# Designing an antibody against the MEKK3 PB1 domain

The surface this antibody covers is made of strands and adjoining loops, rich in arginine and lysine, with a few glutamates and small hydrophobic patches. It belongs to the PB1 domain of human mitogen-activated protein kinase kinase kinase 3 (MEKK3). All structures and binding effects here are inferred by computation, not measured.

Target sequence: DVRIKFEHNGERRIIAFSRPVKYEDVEHKVTTVFGQPLDLHYMNNELSILLKNQDDLDKAIDILDRSSSMKSLRILLLSQ

Starting antibody Fv: VH: QITLKESGPTLVKPTQTLTLTCTFSGFSLSPAWVIDSWIRQPPGKALEWLASIDFLDDKYYNPSLKSRLTVTKDTSKNQVVLTMTNMDPVDTATYYCARETYTDYEYWGQGTLVTVSS VL: DIQMTQSPSSLSTSVGDRVTITCRASQDVDLFVAWYQQKPGKAPKLLIYDADNLESGVASRFSGSGSGTDFTFTISSLQPEDVATYFCQQNKTHIYTFGQGTKLEIK

A model of the two together, with the target as the first chain:
């Protein structure tokens, strides 16, 4: 599984997703859990990158998988 | 080598305003994804979180103390500053700054004891 | 505010013993509980984050579990250097709160 730690309006959630993680499944889960569609901003060191599609998500997960220290993918949720 | 160091007065009088500065050293030049916090601990008592400022410059305050607290940061000096108004002897405590990173690692300063008395 | 109630307040046990400390949140905090160790005169040290993740460089005898409102911190085999006060903390929101602490001593 991939654990995703979401940050939204001063609150946090951890949700696990089965591999392979589909972008639309993450979008759907976010809409369900947070009650609205939100933009997915990947947090990587000194960058915030909008995840627009499956390819962007796959790259973020690859960075997580190569890390020795990170246990979860961190995503900031912002209004569209 | 990453360090945090609290600085400011160690003795203040009741009603005075306390200003504490946390200086970050050795931690990457302009770190983006951190949350910086102030926490205090009265002698022999539990930790009490006071305030935080995050990488978006959003600020969060302990609701019971919110009217007395201001947290700001100066990224050019690698500093986070806490101001606490109307100090009282019950505010005597060790004051810590801490930094939470995006990799879930956490750094703490050594703390500074602030005594509030006449 | 989310209150964190820690039990016991103090504990005295022997080297090699299993130590269990519990923490109850006043409302659902998901997995967002951390455990800190604090030795006299020192700053707190983060041991466990997100209920069960061991912080980098922390000995494997420390562990955490739980979700929702009930959380447990365990030292599988107490060592002399583990004498300290232990705190739980919730960080579900950016309004952080700590438990009152558990003072751990060796008989």

Numbering is sequential along each chain. Antibody residues are marked heavy or light, and unmarked residues are the target's. Each design is built on, and compared with, the best so far: the incumbent.

## Heavy I35Y/F55W and light K92H

What happens when heavy I35Y/F55W enlarges two side chains and light K92H replaces a lysine?

Result: Predicted affinity decreases sharply. Heavy Tyr35 gains a hydrogen bond to Glu7, and light His92 one to Glu11. However, heavy Trp55 loses the phenylalanine's contact with Leu76, and heavy Asp104 loses its salt bridges to Lys5 and Arg74. These losses may outweigh the gains, though no mutation can be blamed alone.

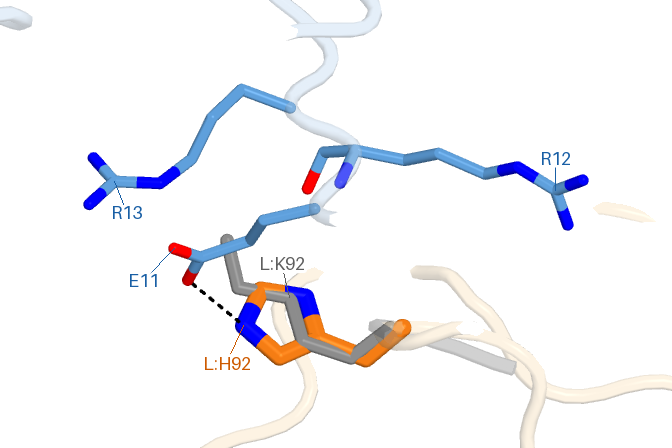
Light K92H beside Glu11, Arg12 and Arg13, with the old side chain gray, the new one orange and target residues blue. In every panel, a dashed line is a polar contact in that particular model; a bond that most other predictions lack is treated as absent in the text.

## Heavy W33Y/Y102G and light F32G/K92R

How does heavy W33Y/Y102G with light F32G/K92R fare?

Result: The combination is expected to hurt. Heavy Tyr33 keeps the tryptophan's packing, and light Arg92 pairs with Glu11. The glycines, though, give up heavy Tyr102's packing against Asn44 and Asn45 and nearly all of light Phe32's against Lys5 and Arg12 through Ile14. Emptying both sites is a plausible cause.

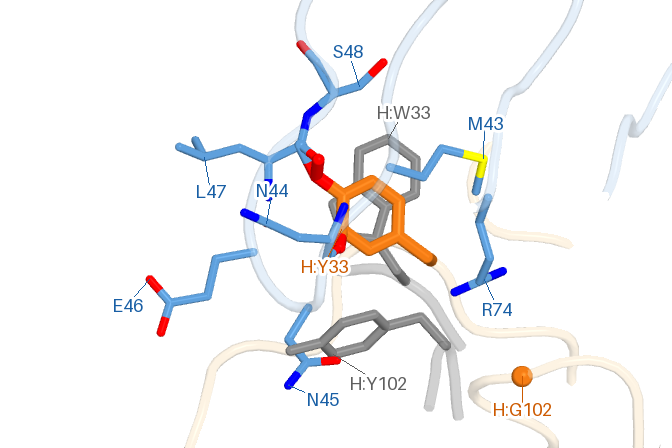
Heavy W33Y/Y102G with Met43 through Ser48 and Arg74.

## Heavy L29S and light K92Y/I95P/Y96W

What follows from heavy L29S together with light K92Y/I95P/Y96W in CDR-L3?

Result: This design is predicted to diminish binding. Light Tyr92 rests against Arg13 without the lysine's hydrogen bonds to Arg12, and light Trp96 and light Asn91 also lack the earlier bonds to that arginine. Heavy 29 and light 95 make no lasting contact before or after, so a looser hold on Arg12 is the likeliest explanation.

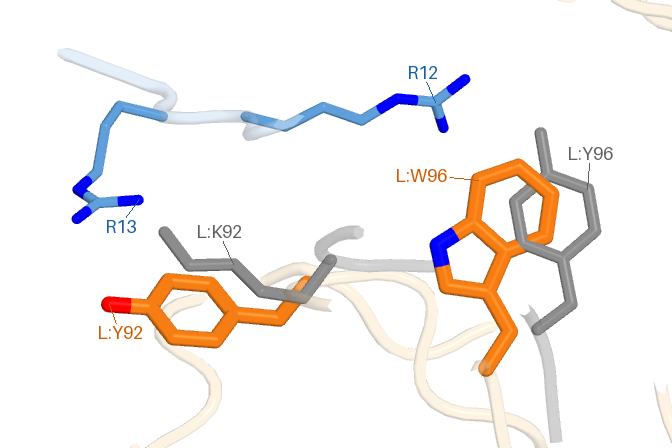
Light K92Y/Y96W next to Arg12 and Arg13.

## Light F32L

What does trading a ring for a branched side chain, light F32L, do in CDR-L1?

Result: Predicted affinity increases, and this design becomes the incumbent. Leucine keeps the packing against Arg12 and Ile14 but drops that against Lys5 and Arg13, while heavy Asp104 loses its salt bridge to Lys5. The contacts do not explain the gain; perhaps a smaller hydrophobic group fits more comfortably here.

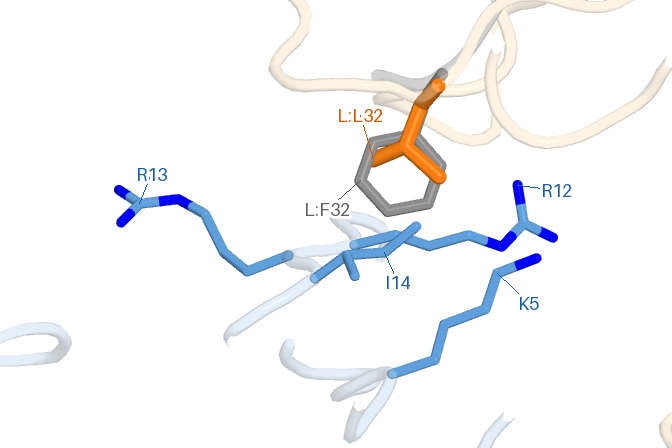
Light F32L among Lys5, Arg12, Arg13 and Ile14.

## Light D50E

Does lengthening an acid in CDR-L2 with light D50E matter?

Result: The mutation is predicted to be deleterious. Glutamate retains the Lys5 salt bridge and Ile14 contact and adds a hydrogen bond to Ser72. It no longer nestles against Lys5, however, and light Lys92 loses a bond to the Arg12 backbone. With charge unchanged, the shorter aspartate seems to suit the spacing better.

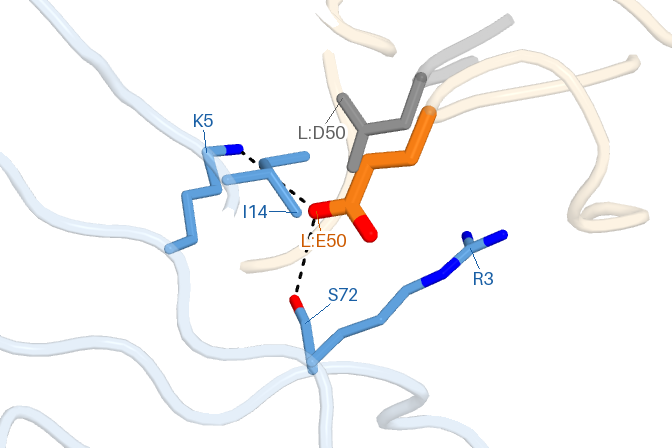
Light D50E with Arg3, Lys5, Ile14 and Ser72.

## Light K92E

What comes of reversing a charge with light K92E?

Result: The reversal is predicted to be neutral. Lysine sits near the like-charged Arg13; glutamate forms a salt bridge there but meets a like charge in Glu11. These effects may cancel, and the backbone-to-backbone bond with Arg12 survives.

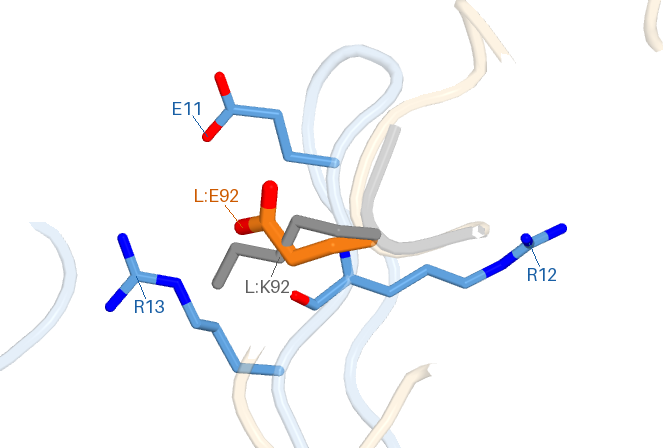
Light K92E near Glu11, Arg12 and Arg13.

## Light K92L

And if light K92L removes the charge altogether?

Result: Predicted affinity hardly moves. Leucine sheds both the repulsion from Arg13 and the side-chain bond to Arg12, keeping the main-chain bond. The backbone appears to matter more than the side chain here, and light Lys92 stays.

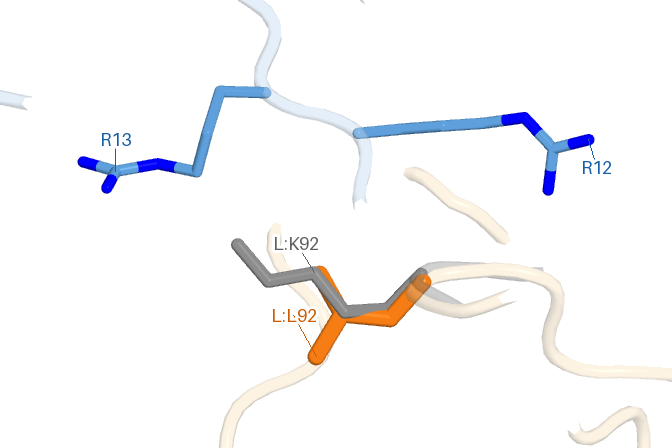
Light K92L alongside Arg12 and Arg13.

## Heavy P31L/W33Y/Y102V

How does heavy P31L/W33Y/Y102V, spanning CDR-H1 and CDR-H3, compare?

Result: It is expected neither to help nor to hurt. Heavy Tyr33 exchanges the tryptophan's bonds to the Asn44 and Leu47 backbones for one to Glu7. Heavy Val102 still covers Met43, Asn44 and Arg74, while heavy Leu31 only grazes Asn45, where the proline rests. The trade looks even.

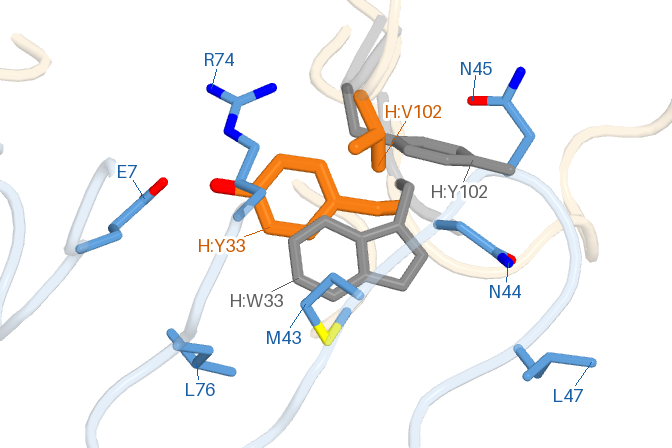
Heavy W33Y/Y102V with Glu7, Met43, Asn44, Asn45 and Arg74.

## Heavy W33Y/Y102V/D104N and light N91D

What if heavy W33Y/Y102V/D104N and light N91D also shift an acid between chains?

Result: Predicted binding stays about level. Light Asp91 adds a salt bridge to Arg12, and heavy Asn104 turns a glancing contact with Arg74 into a hydrogen bond. Heavy Tyr33 lies against Leu47 and Ser48 without the tryptophan's hydrogen bonds, which may offset those additions.

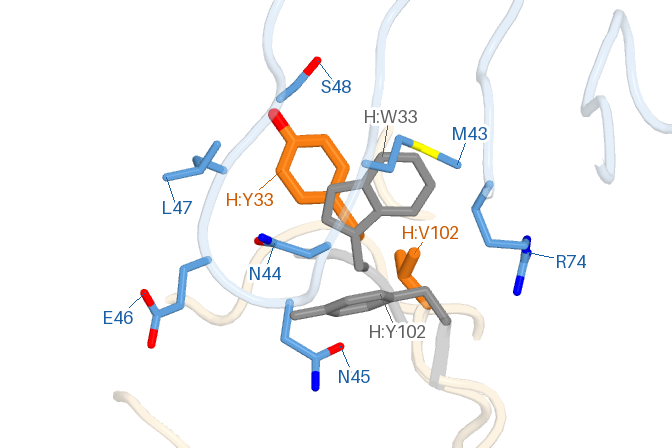
Heavy W33Y/Y102V beside Met43 through Ser48 and Arg74.

## Heavy A32P/W33Y/D104N and light N91D

Where does heavy A32P/W33Y/D104N with light N91D lead?

Result: This set is predicted to be neutral. Light Asp91 now pairs with both Lys5 and Arg12, but heavy Asn104 has no stable partner and heavy Pro32 only brushes Asn45 and Glu46. Heavy Tyr33 bonds to Ser48 in place of Asn44 and Leu47. New salt bridges need not pay, possibly because charges must shed water to form them.

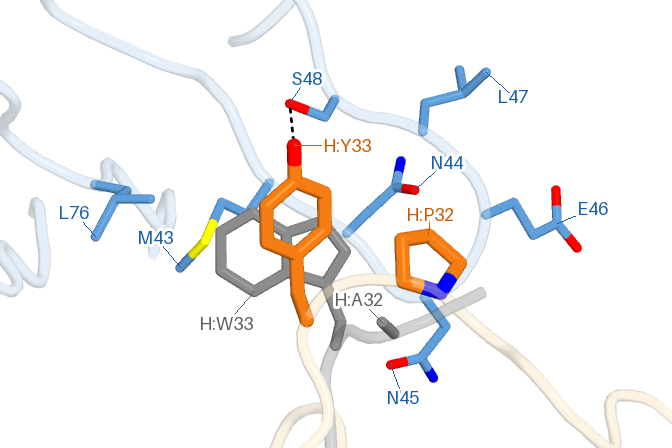
Heavy A32P/W33Y with Met43 through Ser48 and Leu76.

## Heavy P31L/D54N/F55W

What is the effect of heavy P31L/D54N/F55W, mostly in CDR-H2?

Result: Predicted affinity is essentially unchanged. Heavy Trp55 keeps the Leu76 contact but not Met43, heavy Leu31 eases away from Asn45, and heavy 54 remains without a regular partner. The larger ring offers no evident advantage in this company.

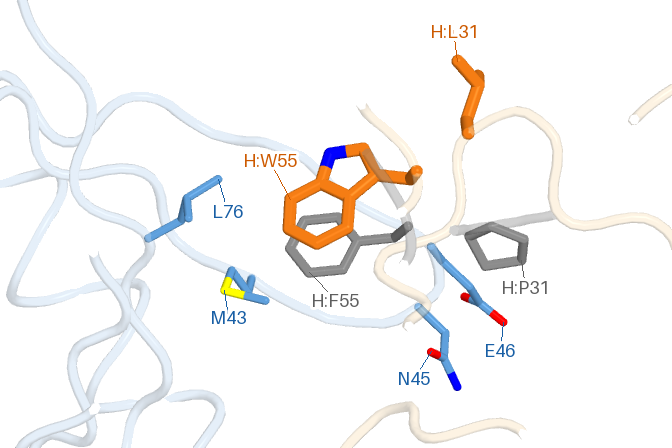
Heavy P31L/F55W near Met43, Asn45, Glu46 and Leu76.

## Heavy P31L/W33Y/Y102E

How does heavy P31L/W33Y/Y102E, with another acid in CDR-H3, perform?

Result: Little change in binding is expected. Heavy Glu102 contacts Asn45 and Met70, giving up the tyrosine's packing on Met43, Asn44 and Arg74 without forming a salt bridge. New hydrogen bonds, from heavy Leu31's backbone to Asn45 and heavy Tyr33 to Glu7, may compensate.

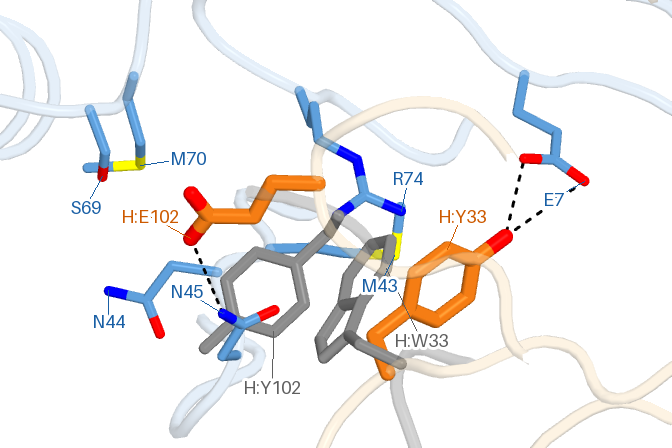
Heavy W33Y/Y102E with Glu7, Met43, Asn45, Met70 and Arg74.

## Heavy W33A/Y102L and light L32Y

What happens when heavy W33A/Y102L removes two aromatic side chains and light L32Y adds one?

Result: The design is predicted to diminish binding greatly. Heavy Ala33 touches Asn45 but loses the tryptophan's Met43 packing and hydrogen bonds, and heavy Leu102 lets go of Asn44 and Asn45. Light Tyr32 reaches Lys5 and Arg13, much as phenylalanine does. Lost heavy-chain packing and renewed bulk at light 32 could both contribute.

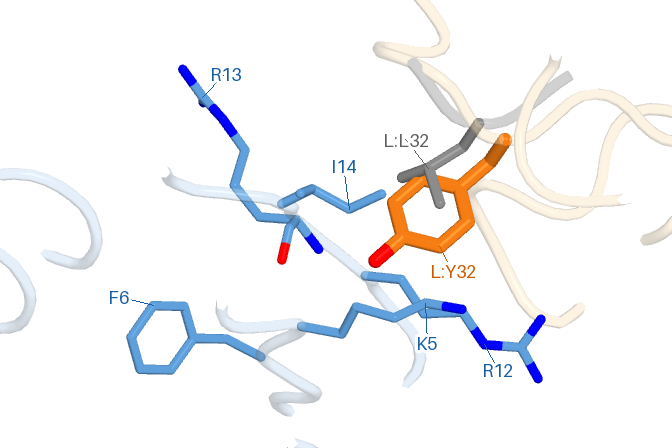
Light L32Y among Lys5, Phe6, Arg12, Arg13 and Ile14.

## Heavy P31S and light D52Q/N53E/H94W

What does heavy P31S with light D52Q/N53E/H94W bring?

Result: These mutations are predicted to be strongly deleterious. The Arg3 salt bridge passes from light 52 to light 53, and heavy Ser31 scarcely reaches Asn45. Light Trp94 stays against Gly10 but loses the histidine's hydrogen bonds to Glu7 and Arg12. That loss is a likely cause, although it is not tested alone.

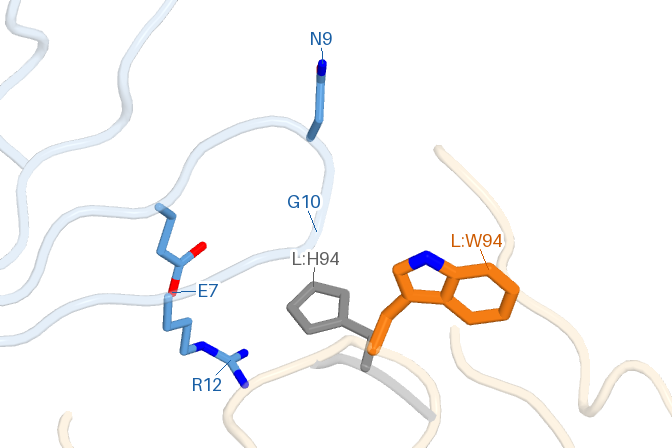
Light H94W beside Glu7, Asn9, Gly10 and Arg12.

## Heavy P31L and light N53S/N91D/K92Y

How does heavy P31L with light N53S/N91D/K92Y turn out?

Result: Predicted affinity holds roughly steady. Light Asp91 adds a salt bridge to Arg12, light Tyr92 bonds to Arg13, and light Ser53 preserves the Lys71 contact. Meanwhile heavy Phe55 leaves Met43 and Leu76, perhaps cancelling the gains.

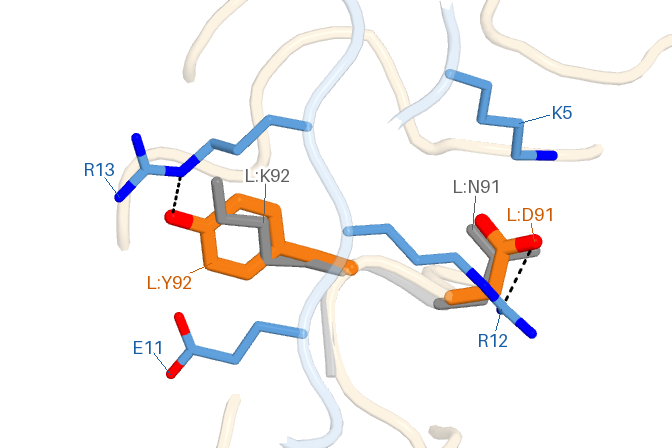
Light N91D/K92Y with Lys5, Glu11, Arg12 and Arg13.

## Heavy L29P/W33Y/E106V and light V33L

What about heavy L29P/W33Y/E106V combined with light V33L?

Result: This design is expected to help slightly and becomes the incumbent, adding its mutations to light F32L. Heavy Tyr33 keeps the Met43 contact and hydrogen-bonds to Glu7 and Arg74 instead of Asn44 and Leu47. Heavy Asp104 regains its Lys5 salt bridge. The other mutated sites make no persistent contact, but since earlier designs with heavy W33Y show no gain, they may contribute by shaping the loops.

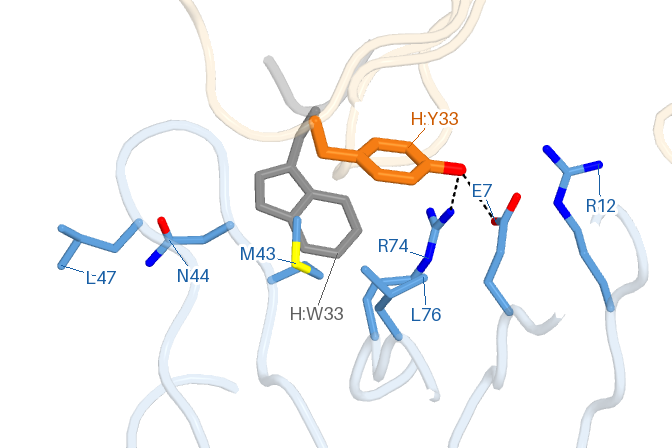
Heavy W33Y with Glu7, Met43, Asn44, Leu47 and Arg74.

## Heavy T101I/Y102V and light D30N

What do heavy T101I/Y102V and light D30N do to this incumbent?

Result: Together they are predicted to boost binding, and all are carried forward. Heavy Val102 trades the tyrosine's Met70 contact for packing on Met43 and Arg74. Light Asn30 keeps a bond to the Ile14 backbone and adds contact with Arg13, while heavy Ile101 merely skims the target. A snugger fit may be responsible, but heavy Y102V also appears in neutral designs and cannot take sole credit.

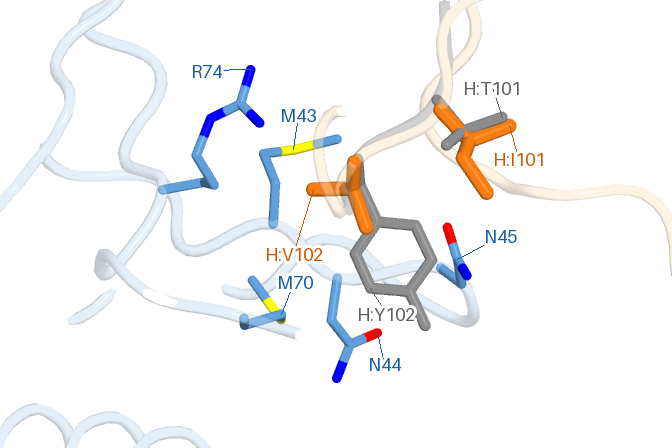
Heavy T101I/Y102V near Met43, Asn44, Asn45, Met70 and Arg74.

## Light K92Y

What does light K92Y do on its own?

Result: It is predicted to be neutral, so the incumbent stands. Tyrosine gives up the salt bridge that lysine now makes with Glu11, and instead lies against and bonds to Arg13. The main-chain bond to Arg12 persists, again suggesting a tolerant position.

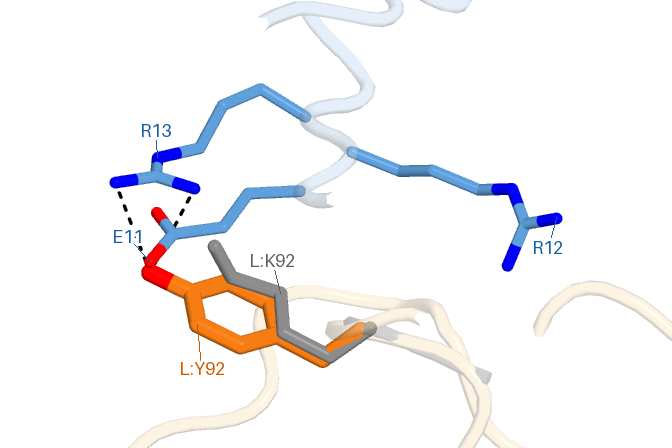
Light K92Y next to Glu11, Arg12 and Arg13.

## What this target wants from a binder

The best design carries heavy L29P/W33Y/T101I/Y102V/E106V and light D30N/F32L/V33L. Its predicted binding is far better than the start's, and its interface is modelled with confidence.

Final sequence: VH: QITLKESGPTLVKPTQTLTLTCTFSGFSPSPAYVIDSWIRQPPGKALEWLASIDFLDDKYYNPSLKSRLTVTKDTSKNQVVLTMTNMDPVDTATYYCAREIVTDYVYWGQGTLVTVSS VL: DIQMTQSPSSLSTSVGDRVTITCRASQDVNLLLAWYQQKPGKAPKLLIYDADNLESGVASRFSGSGSGTDFTFTISSLQPEDVATYFCQQNKTHIYTFGQGTKLEIK

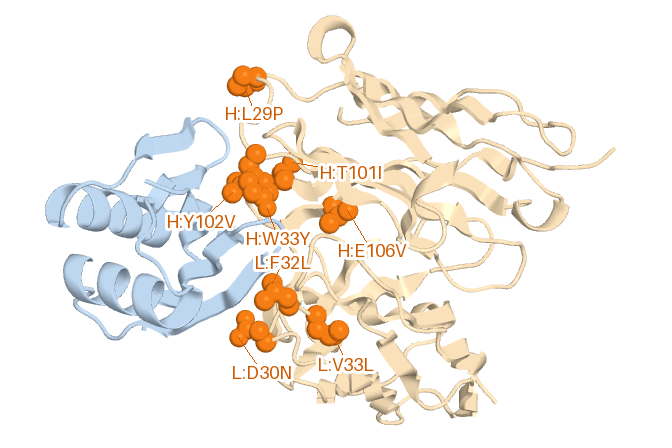
The whole final complex, with the target pale blue, the binder pale orange and side chains that differ from the start as orange spheres.

The predictions favor a polar network around Arg12: an acid at heavy 100, histidine at light 94, tyrosine at light 96, and backbone bonds from light 91 and 92. The side chain at light 92 can vary. Aspartates at light 50, light 52 and heavy 104 meet Lys5, Arg3 and Arg74, although designs with asparagine at heavy 104 and aspartate at light 91 come out even.

For packing, they favor leucine at light 32 against Arg12 and Ile14, the only gain traced to a single mutation. Around Met43 and Arg74, the preferred combination has a hydrogen-bonding aromatic at heavy 33, phenylalanine at heavy 55 and a compact valine at heavy 102.

They argue against lengthening light Asp50. Less certainly, because the mutations come in groups, they disfavor tiny side chains at heavy 33, heavy 102 or light 32, and tryptophans at light 94 or 96 that give up hydrogen bonds to Arg12.